# Designing a minibinder for a Clp protease subunit

The target is ATP-dependent Clp protease proteolytic subunit 3 from *Rhizobium etli*.

Target sequence: MNDEEQDDKTKELPLGKETEANLFKSRSIFIYGPINQELAQKVCSQLVALAAASDEDIRIYVNSPGGHVESGDSIHDMVKFIKPKVWMIGTGWVASAGALIYVAAPRERRLCLPNTRFLLHQPSGGTRGMASDIEIQAREIIKMNERLNKIMAEATGQPLEKIAKDTDRDYWLSAEEAKDYGLVSRIVTSQADI

Starting binder: GDLEPLRRLAAKLRTPQQAKVLYRVSQGAEEESEDEWARLLREGGPEADIRHVEDDLRAVRQLMAELEPLMARLFAEEAAAQ

In silico complex, binder last:
């Protein structure tokens, strides 16, 4: 009875209680899929709970195309807010708000699996809105992009002007290219390397 | 609508990426206005509302047409600075 397989129906299916307990004990968090407020609440709750349980290191696996920037900000800030050190492990792809979360850890604690790809991409600002709001929306998106570029430049050591240019294109970085860029410190191939 | 505030914002843009933001926000407003225009025509909405949306579409499309050469100029300036 205690070794039943969990049905895999969608990526949002709840995990079994034993799996969740083991992930908590291993201090592991998975940020998979689009970033939204529901995900941010779940991840931030996990971070607070782990920080309350002990000061031991936390591992976050990131596989995300990005999404809602303020939800990404919330996770980013919470990682810096809590006392335990956080390690980021990129897997699959790490893009946009996912990259914002990823760089909340200092470079020496940013790792990735060998086939991970990175995309530095500004929020497009292509969301629909009323014509009367164009100026307000554009000003706010420009301000947000400037802030995000400063975070990324600081995290990678790249010049701000280069970050602004690189985030304006569909340019994918392999794991090795991301390491050379300053996003990743080590590419790891085994759980023993974490 | 009134394009003057948007032209003032456009005049302050320093990078091609900033100009692209304004252009893409304008595209979103165009898409929203096109959907509303189609809905009003389909449902027989008030003529004043149809006229307002048509004026908004005209204004947004004019802004986008003005932004295209601005973006091209800013990209060329960025390339020349390398």
């Amino acid at each position: 009875m205690n070794d039943e397989e969990q049905d895999d129906k969608t990526k949002e299916l709840p995990l079994g209680k034993e799996t969740e307990a083991n992930l908590f004990k291993s201090r592991s968090i998975f940020i998979y899929g689009p970033i939204n407020q529901e995900l941010a609440q779940k991840v931030c709750s996990q971070l607070v709970a782990l920080a309350a349980a002990s000061d031991e290191d936390i591992r976050i696996y990131v596989n995300s195309p990005g999404g809602h920037v303020e939800s990404g900000d919330s996770i980013h800030d919470m990682v810096k807010f809590i006392k335990p050190k956080v390690w980021m492990i990129g897997t699959g792809w790490v893009a946009s708000a996912g990259a914002l979360i990823y760089v909340a850890a200092p470079r020496e604690r940013r790792l990735c699996l060998p086939n991970t790809r990175f995309l530095l991409h500004q929020p497009s600002g292509g969301t629909r809105g009323m014509a009367s709001d164009i100026e307000i929306q554009a000003r706010e998106i420009i301000k947000m992009n400037e802030r995000l570029n400063k975070i990324m430049a600081e995290a990678t050591g790249q010049p701000l002007e280069k970050i602004a240019k690189d985030t304006d294109r569909d340019y994918w970085l392999s794991a090795e290219e991301a390491k050379d860029y300053g996003l990743v410190s080590r590419i790891v191939t085994s759980q023993a390397d974490i | 609508g009134d394009l003057e505030p948007l032209r003032r914002l456009a005049a302050k843009l320093r990078t091609p990426q900033q100009a692209k933001v304004l252009y893409r926000v304008s595209q979103g407003a165009e898409e929203e206005s096109e959907d509303e225009w189609a809905r009003l025509l389909r449902e027989g909405g008030p003529e004043a509302d149809i006229r307002h949306v048509e004026d908004d579409l005209r204004a947004v499309r004019q802004l986008m047409a003005e932004l295209e050469p601005l973006m091209a100029r800013l990209f060329a300036e960025e390339a020349a600075a390398q």

All structures here are predictions, and every effect on binding is computed from them rather than measured.

## Step 1

What happens when the binder changes E to D at position 31 and D to I at position 56?

Predicted stability stays about level, so the starting binder remains the working design. D31 keeps a backbone hydrogen bond to target R128 and trades packing for a salt bridge, while I56 largely loses contact with target A131.

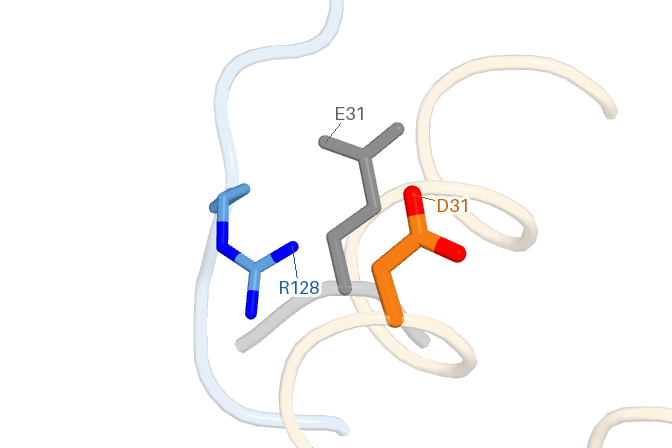
E to D at position 31 beside target R128, with the old side chain gray, the new one orange and target residues blue. Dashes in these pictures mark polar contacts in a single prediction; the discussion ignores those that don't recur across predictions.

## Step 2

How does L to F at position 9, in the binder's first helix, fare?

It is predicted to stabilize the complex and is kept. Leucine lies against target E135 and R139, and phenylalanine also reaches A138, suggesting that the larger ring covers this patch more fully. Binder K12 also loses its close approach to the similarly charged R139.

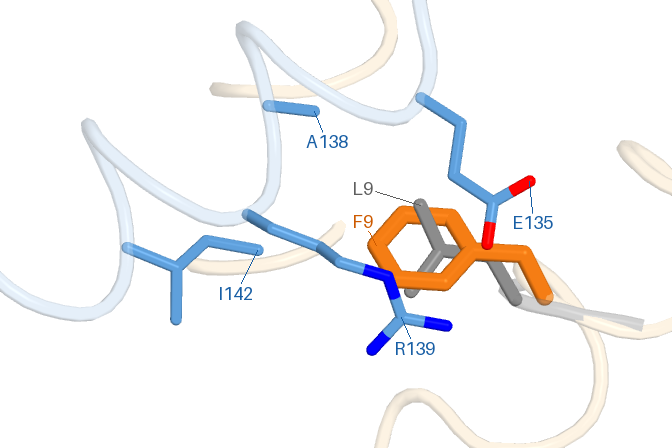
L to F at position 9, with target E135, A138, R139 and I142.

## Step 3

What does E to F at position 78, in the third helix, do?

It makes little predicted difference and is dropped. The ring keeps contact with target K165 and adds E161, but binder E31 and E32 lose polar bonds to target R128, possibly offsetting the gain.

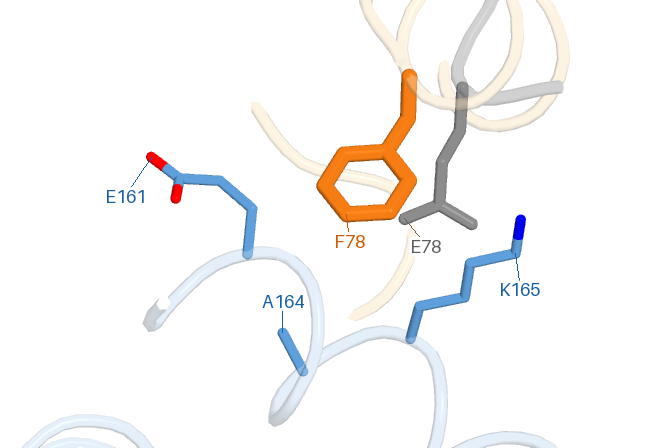
E to F at position 78, near target E161, A164 and K165.

## Step 4

What about V to Y at position 60, on the same helix?

This change is predicted to destabilize the complex, so valine stays. Tyrosine presses against target A131 and I134, which valine only grazes. However, binder Q17 loses packing with target D168, and binder E31 loses its hold on target R128. The bulky ring may shift the binder's seating.

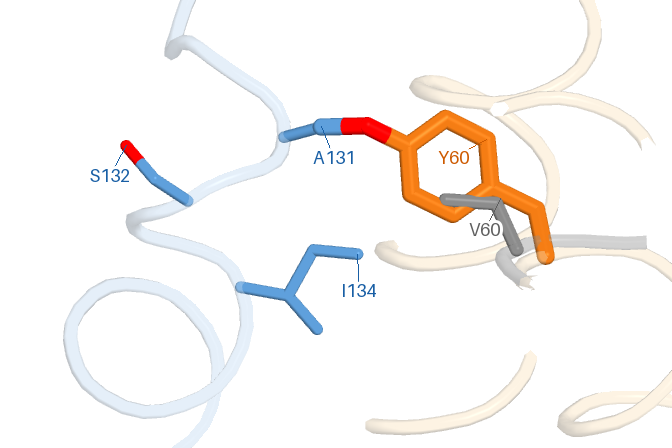
V to Y at position 60, facing target A131, S132 and I134.

## Step 5

What follows from V to D at position 21 with G to E at position 28, both in the second helix?

The pair is predicted to destabilize the complex greatly and is discarded. V21 sits among target A138, I141 and I142, while G28 skims the target loop from T127 to G129. The variant cannot be placed reliably. Burying a charge or crowding the loop could each be responsible.

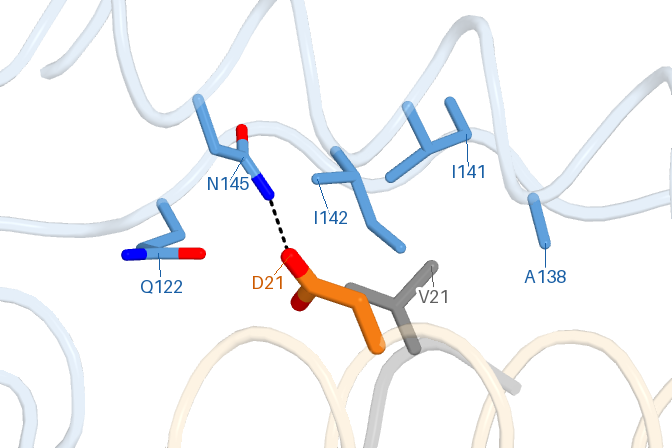
V to D at position 21, with target Q122, A138, I141, I142 and N145.

## Step 6

How does the complex respond to S to K at position 33?

Lysine is predicted to destabilize it and is not kept. Either residue only brushes target A131. Nearby, binder E32 loses its salt bridge to target R128 while binder E31 gains one, and binder D56 loses packing with A131. These mixed shifts give no clear cause.

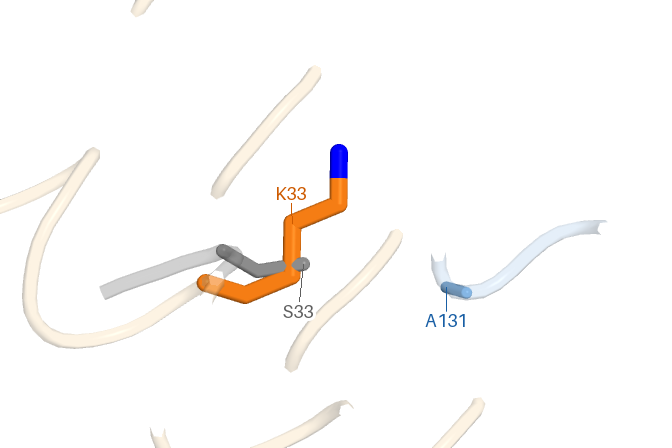
S to K at position 33, near target A131.

## Step 7

What comes of F to Q at position 9 with S to I at position 26?

Together they are predicted to destabilize the complex severely, and neither is kept. No trustworthy arrangement emerges. Removing the ring from target E135, A138 and R139 is plausibly costly, but enlarging binder S26, which lightly meets target I134, may also contribute.

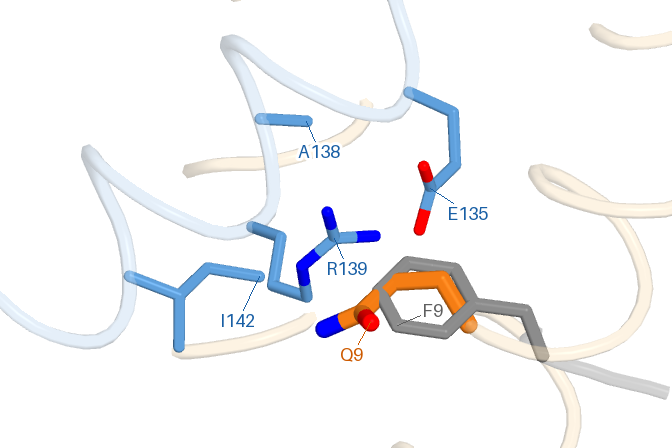
F to Q at position 9, with target E135, A138, R139 and I142.

## Step 8

What is the effect of E to Y at position 32 with V to A at position 53?

The pair is predicted to stabilize the complex slightly, and both enter the working design. Y32 gives up glutamate's salt bridge to target R128 but lies against M130 as well as G129 in that loop. Binder position 53 has no consistent target contact either way. The ring is the likelier contributor, though its effect is not isolated.

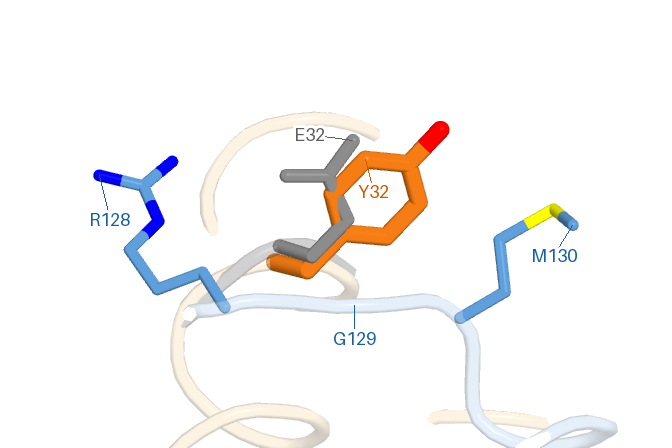
E to Y at position 32, beside target R128, G129 and M130.

## Step 9

Where does F to R at position 75, in the third helix, lead?

Computed stability hardly moves, and the change is set aside. Arginine forms a salt bridge with target D168, which phenylalanine scarcely reaches, but binder K20, L22 and V60 lose packing contacts.

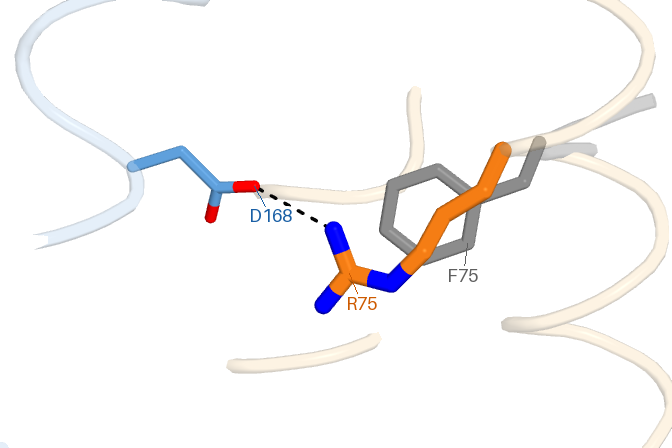
F to R at position 75, near target D168.

## Step 10

How does L to M at position 22, in the second helix, compare?

It is predicted to be neutral, so leucine stays. Methionine retains contact with target A138 and extends to I134. Either nonpolar side chain appears adequate here.

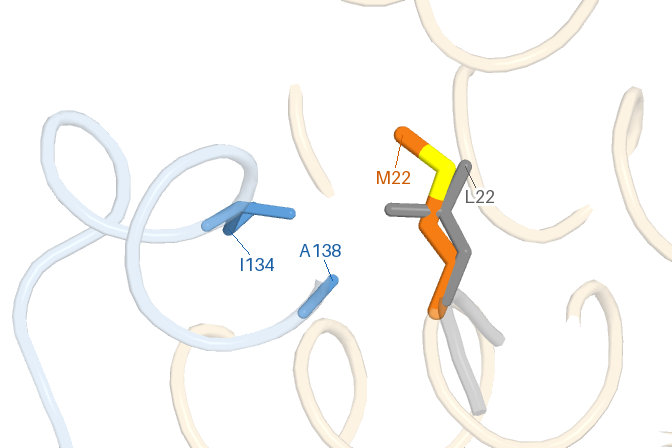
L to M at position 22, with target I134 and A138.

## Step 11

What do P to Q at position 5 and A to T at position 53 bring?

They leave predicted stability about the same and are dropped. Q5 hydrogen bonds to target E135, which proline hardly meets, while T53 still lacks a regular target partner. Packing elsewhere is both gained and lost.

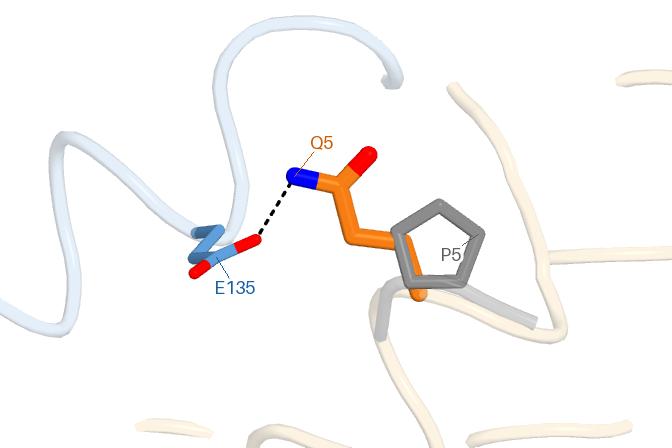
P to Q at position 5, beside target E135.

## Step 12

What happens with D to A at position 35?

The modelled complex is about as stable as before, and aspartate is retained. Alanine forfeits a salt bridge to target R128, suggesting that this charge pair contributes little or that new contacts between binder R24 and target S124 compensate.

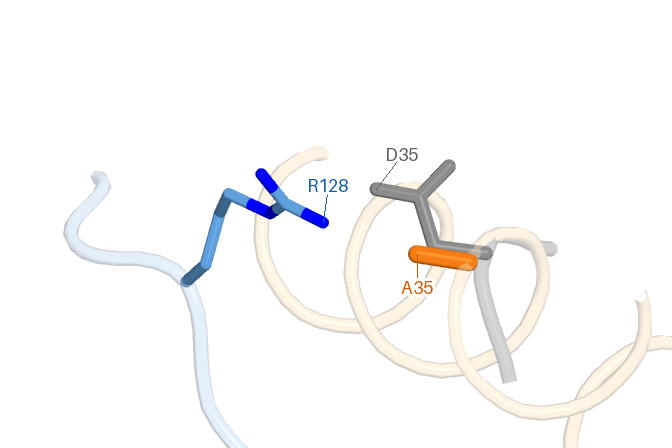
D to A at position 35, beside target R128.

## Step 13

How does K to E at position 12 fare alongside F to R at position 75?

This combination is predicted to stabilize the complex slightly, and both changes are carried forward. E12 forms a salt bridge with target R139, where lysine had no lasting contact. R75 now has no steady partner. Since it was neutral alone in step 9, the charge reversal at position 12 probably supplies the gain.

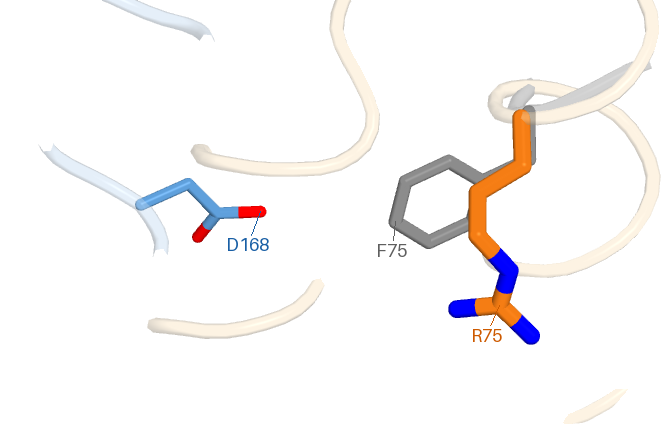
F to R at position 75, with target D168.

## Step 14

What does V to S at position 25, midway along the second helix, do?

Serine is predicted to destabilize the complex, so valine remains. Valine nestles against target I134, Q137 and A138, whereas serine offers only a hydrogen bond to Q137. That bond apparently cannot replace the lost nonpolar packing.

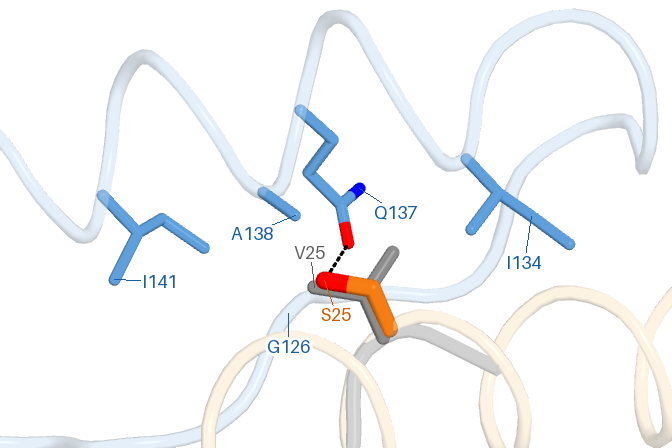
V to S at position 25, among target I134, Q137, A138 and I141.

## Step 15

What about Y to W at position 32?

The prediction is essentially unchanged, and tyrosine stays. Tryptophan still covers target G129 and M130 but loses R128, so a larger ring seems to offer no advantage on this loop.

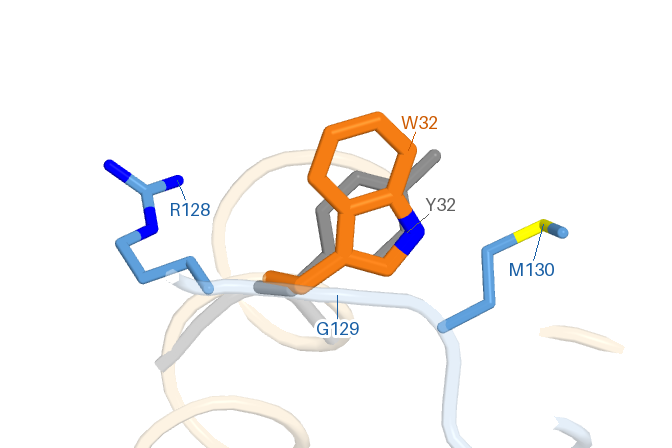
Y to W at position 32, beside target R128, G129 and M130.

## Step 16

What results from V to T at position 21 with D to A at position 35?

The two are predicted to destabilize the complex and are discarded. T21 keeps target I141 and I142 but loses A138, and A35 again gives up the salt bridge to target R128. Alanine alone was neutral on the earlier working design in step 12, so the likelier cause is threonine's hydroxyl in a nonpolar patch.

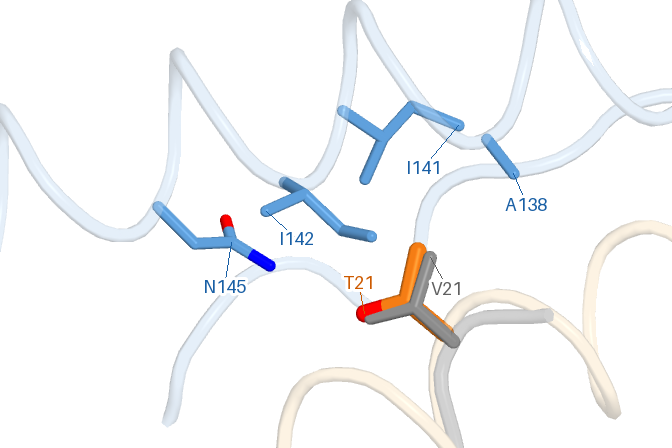
V to T at position 21, with target A138, I141, I142 and N145.

## Step 17

How do Q to R at position 17 and L to I at position 63 fare?

They have little predicted effect, and neither is kept. R17 reaches beyond target D168 to A164 and K165, while I63 loses leucine's contact with target I134. The effects may cancel.

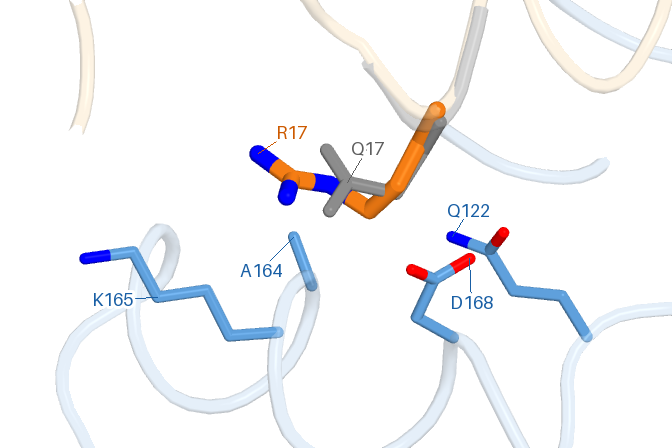
Q to R at position 17, with target Q122, A164, K165 and D168.

## What the predictions favor

The best design is the one from step 13. It carries F9, E12, Y32, A53 and R75, which together are predicted to stabilize the complex greatly relative to the start.

Final binder: GDLEPLRRFAAELRTPQQAKVLYRVSQGAEEYSEDEWARLLREGGPEADIRHAEDDLRAVRQLMAELEPLMARLRAEEAAAQ

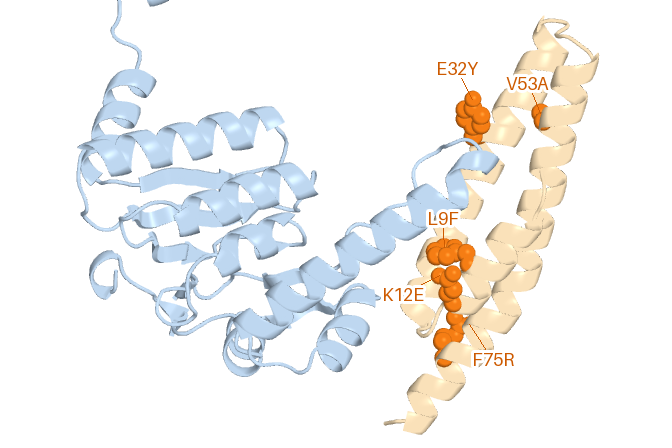
The final complex, with the target pale blue, the binder pale orange and side chains that differ from the start as orange spheres.

The predictions favor a nonpolar binder face against target I134, A138, I141 and I142. Small hydrophobic side chains, V21 and V25, form its center, supported by binder L6, L22, A29 and L63. Around this center, they favor an aromatic ring at position 9 and, less certainly, an acidic side chain at 12 facing target R139 and a ring at 32 along the target loop from R128 to M130. Binder Q17 and K20 meet target D168 in the models.

The changes to avoid are polar or charged side chains at binder positions 21 and 25, a bulky ring at 60 and lysine at 33. Extra polar bonds elsewhere often bring no predicted benefit, so preserving the nonpolar center comes first.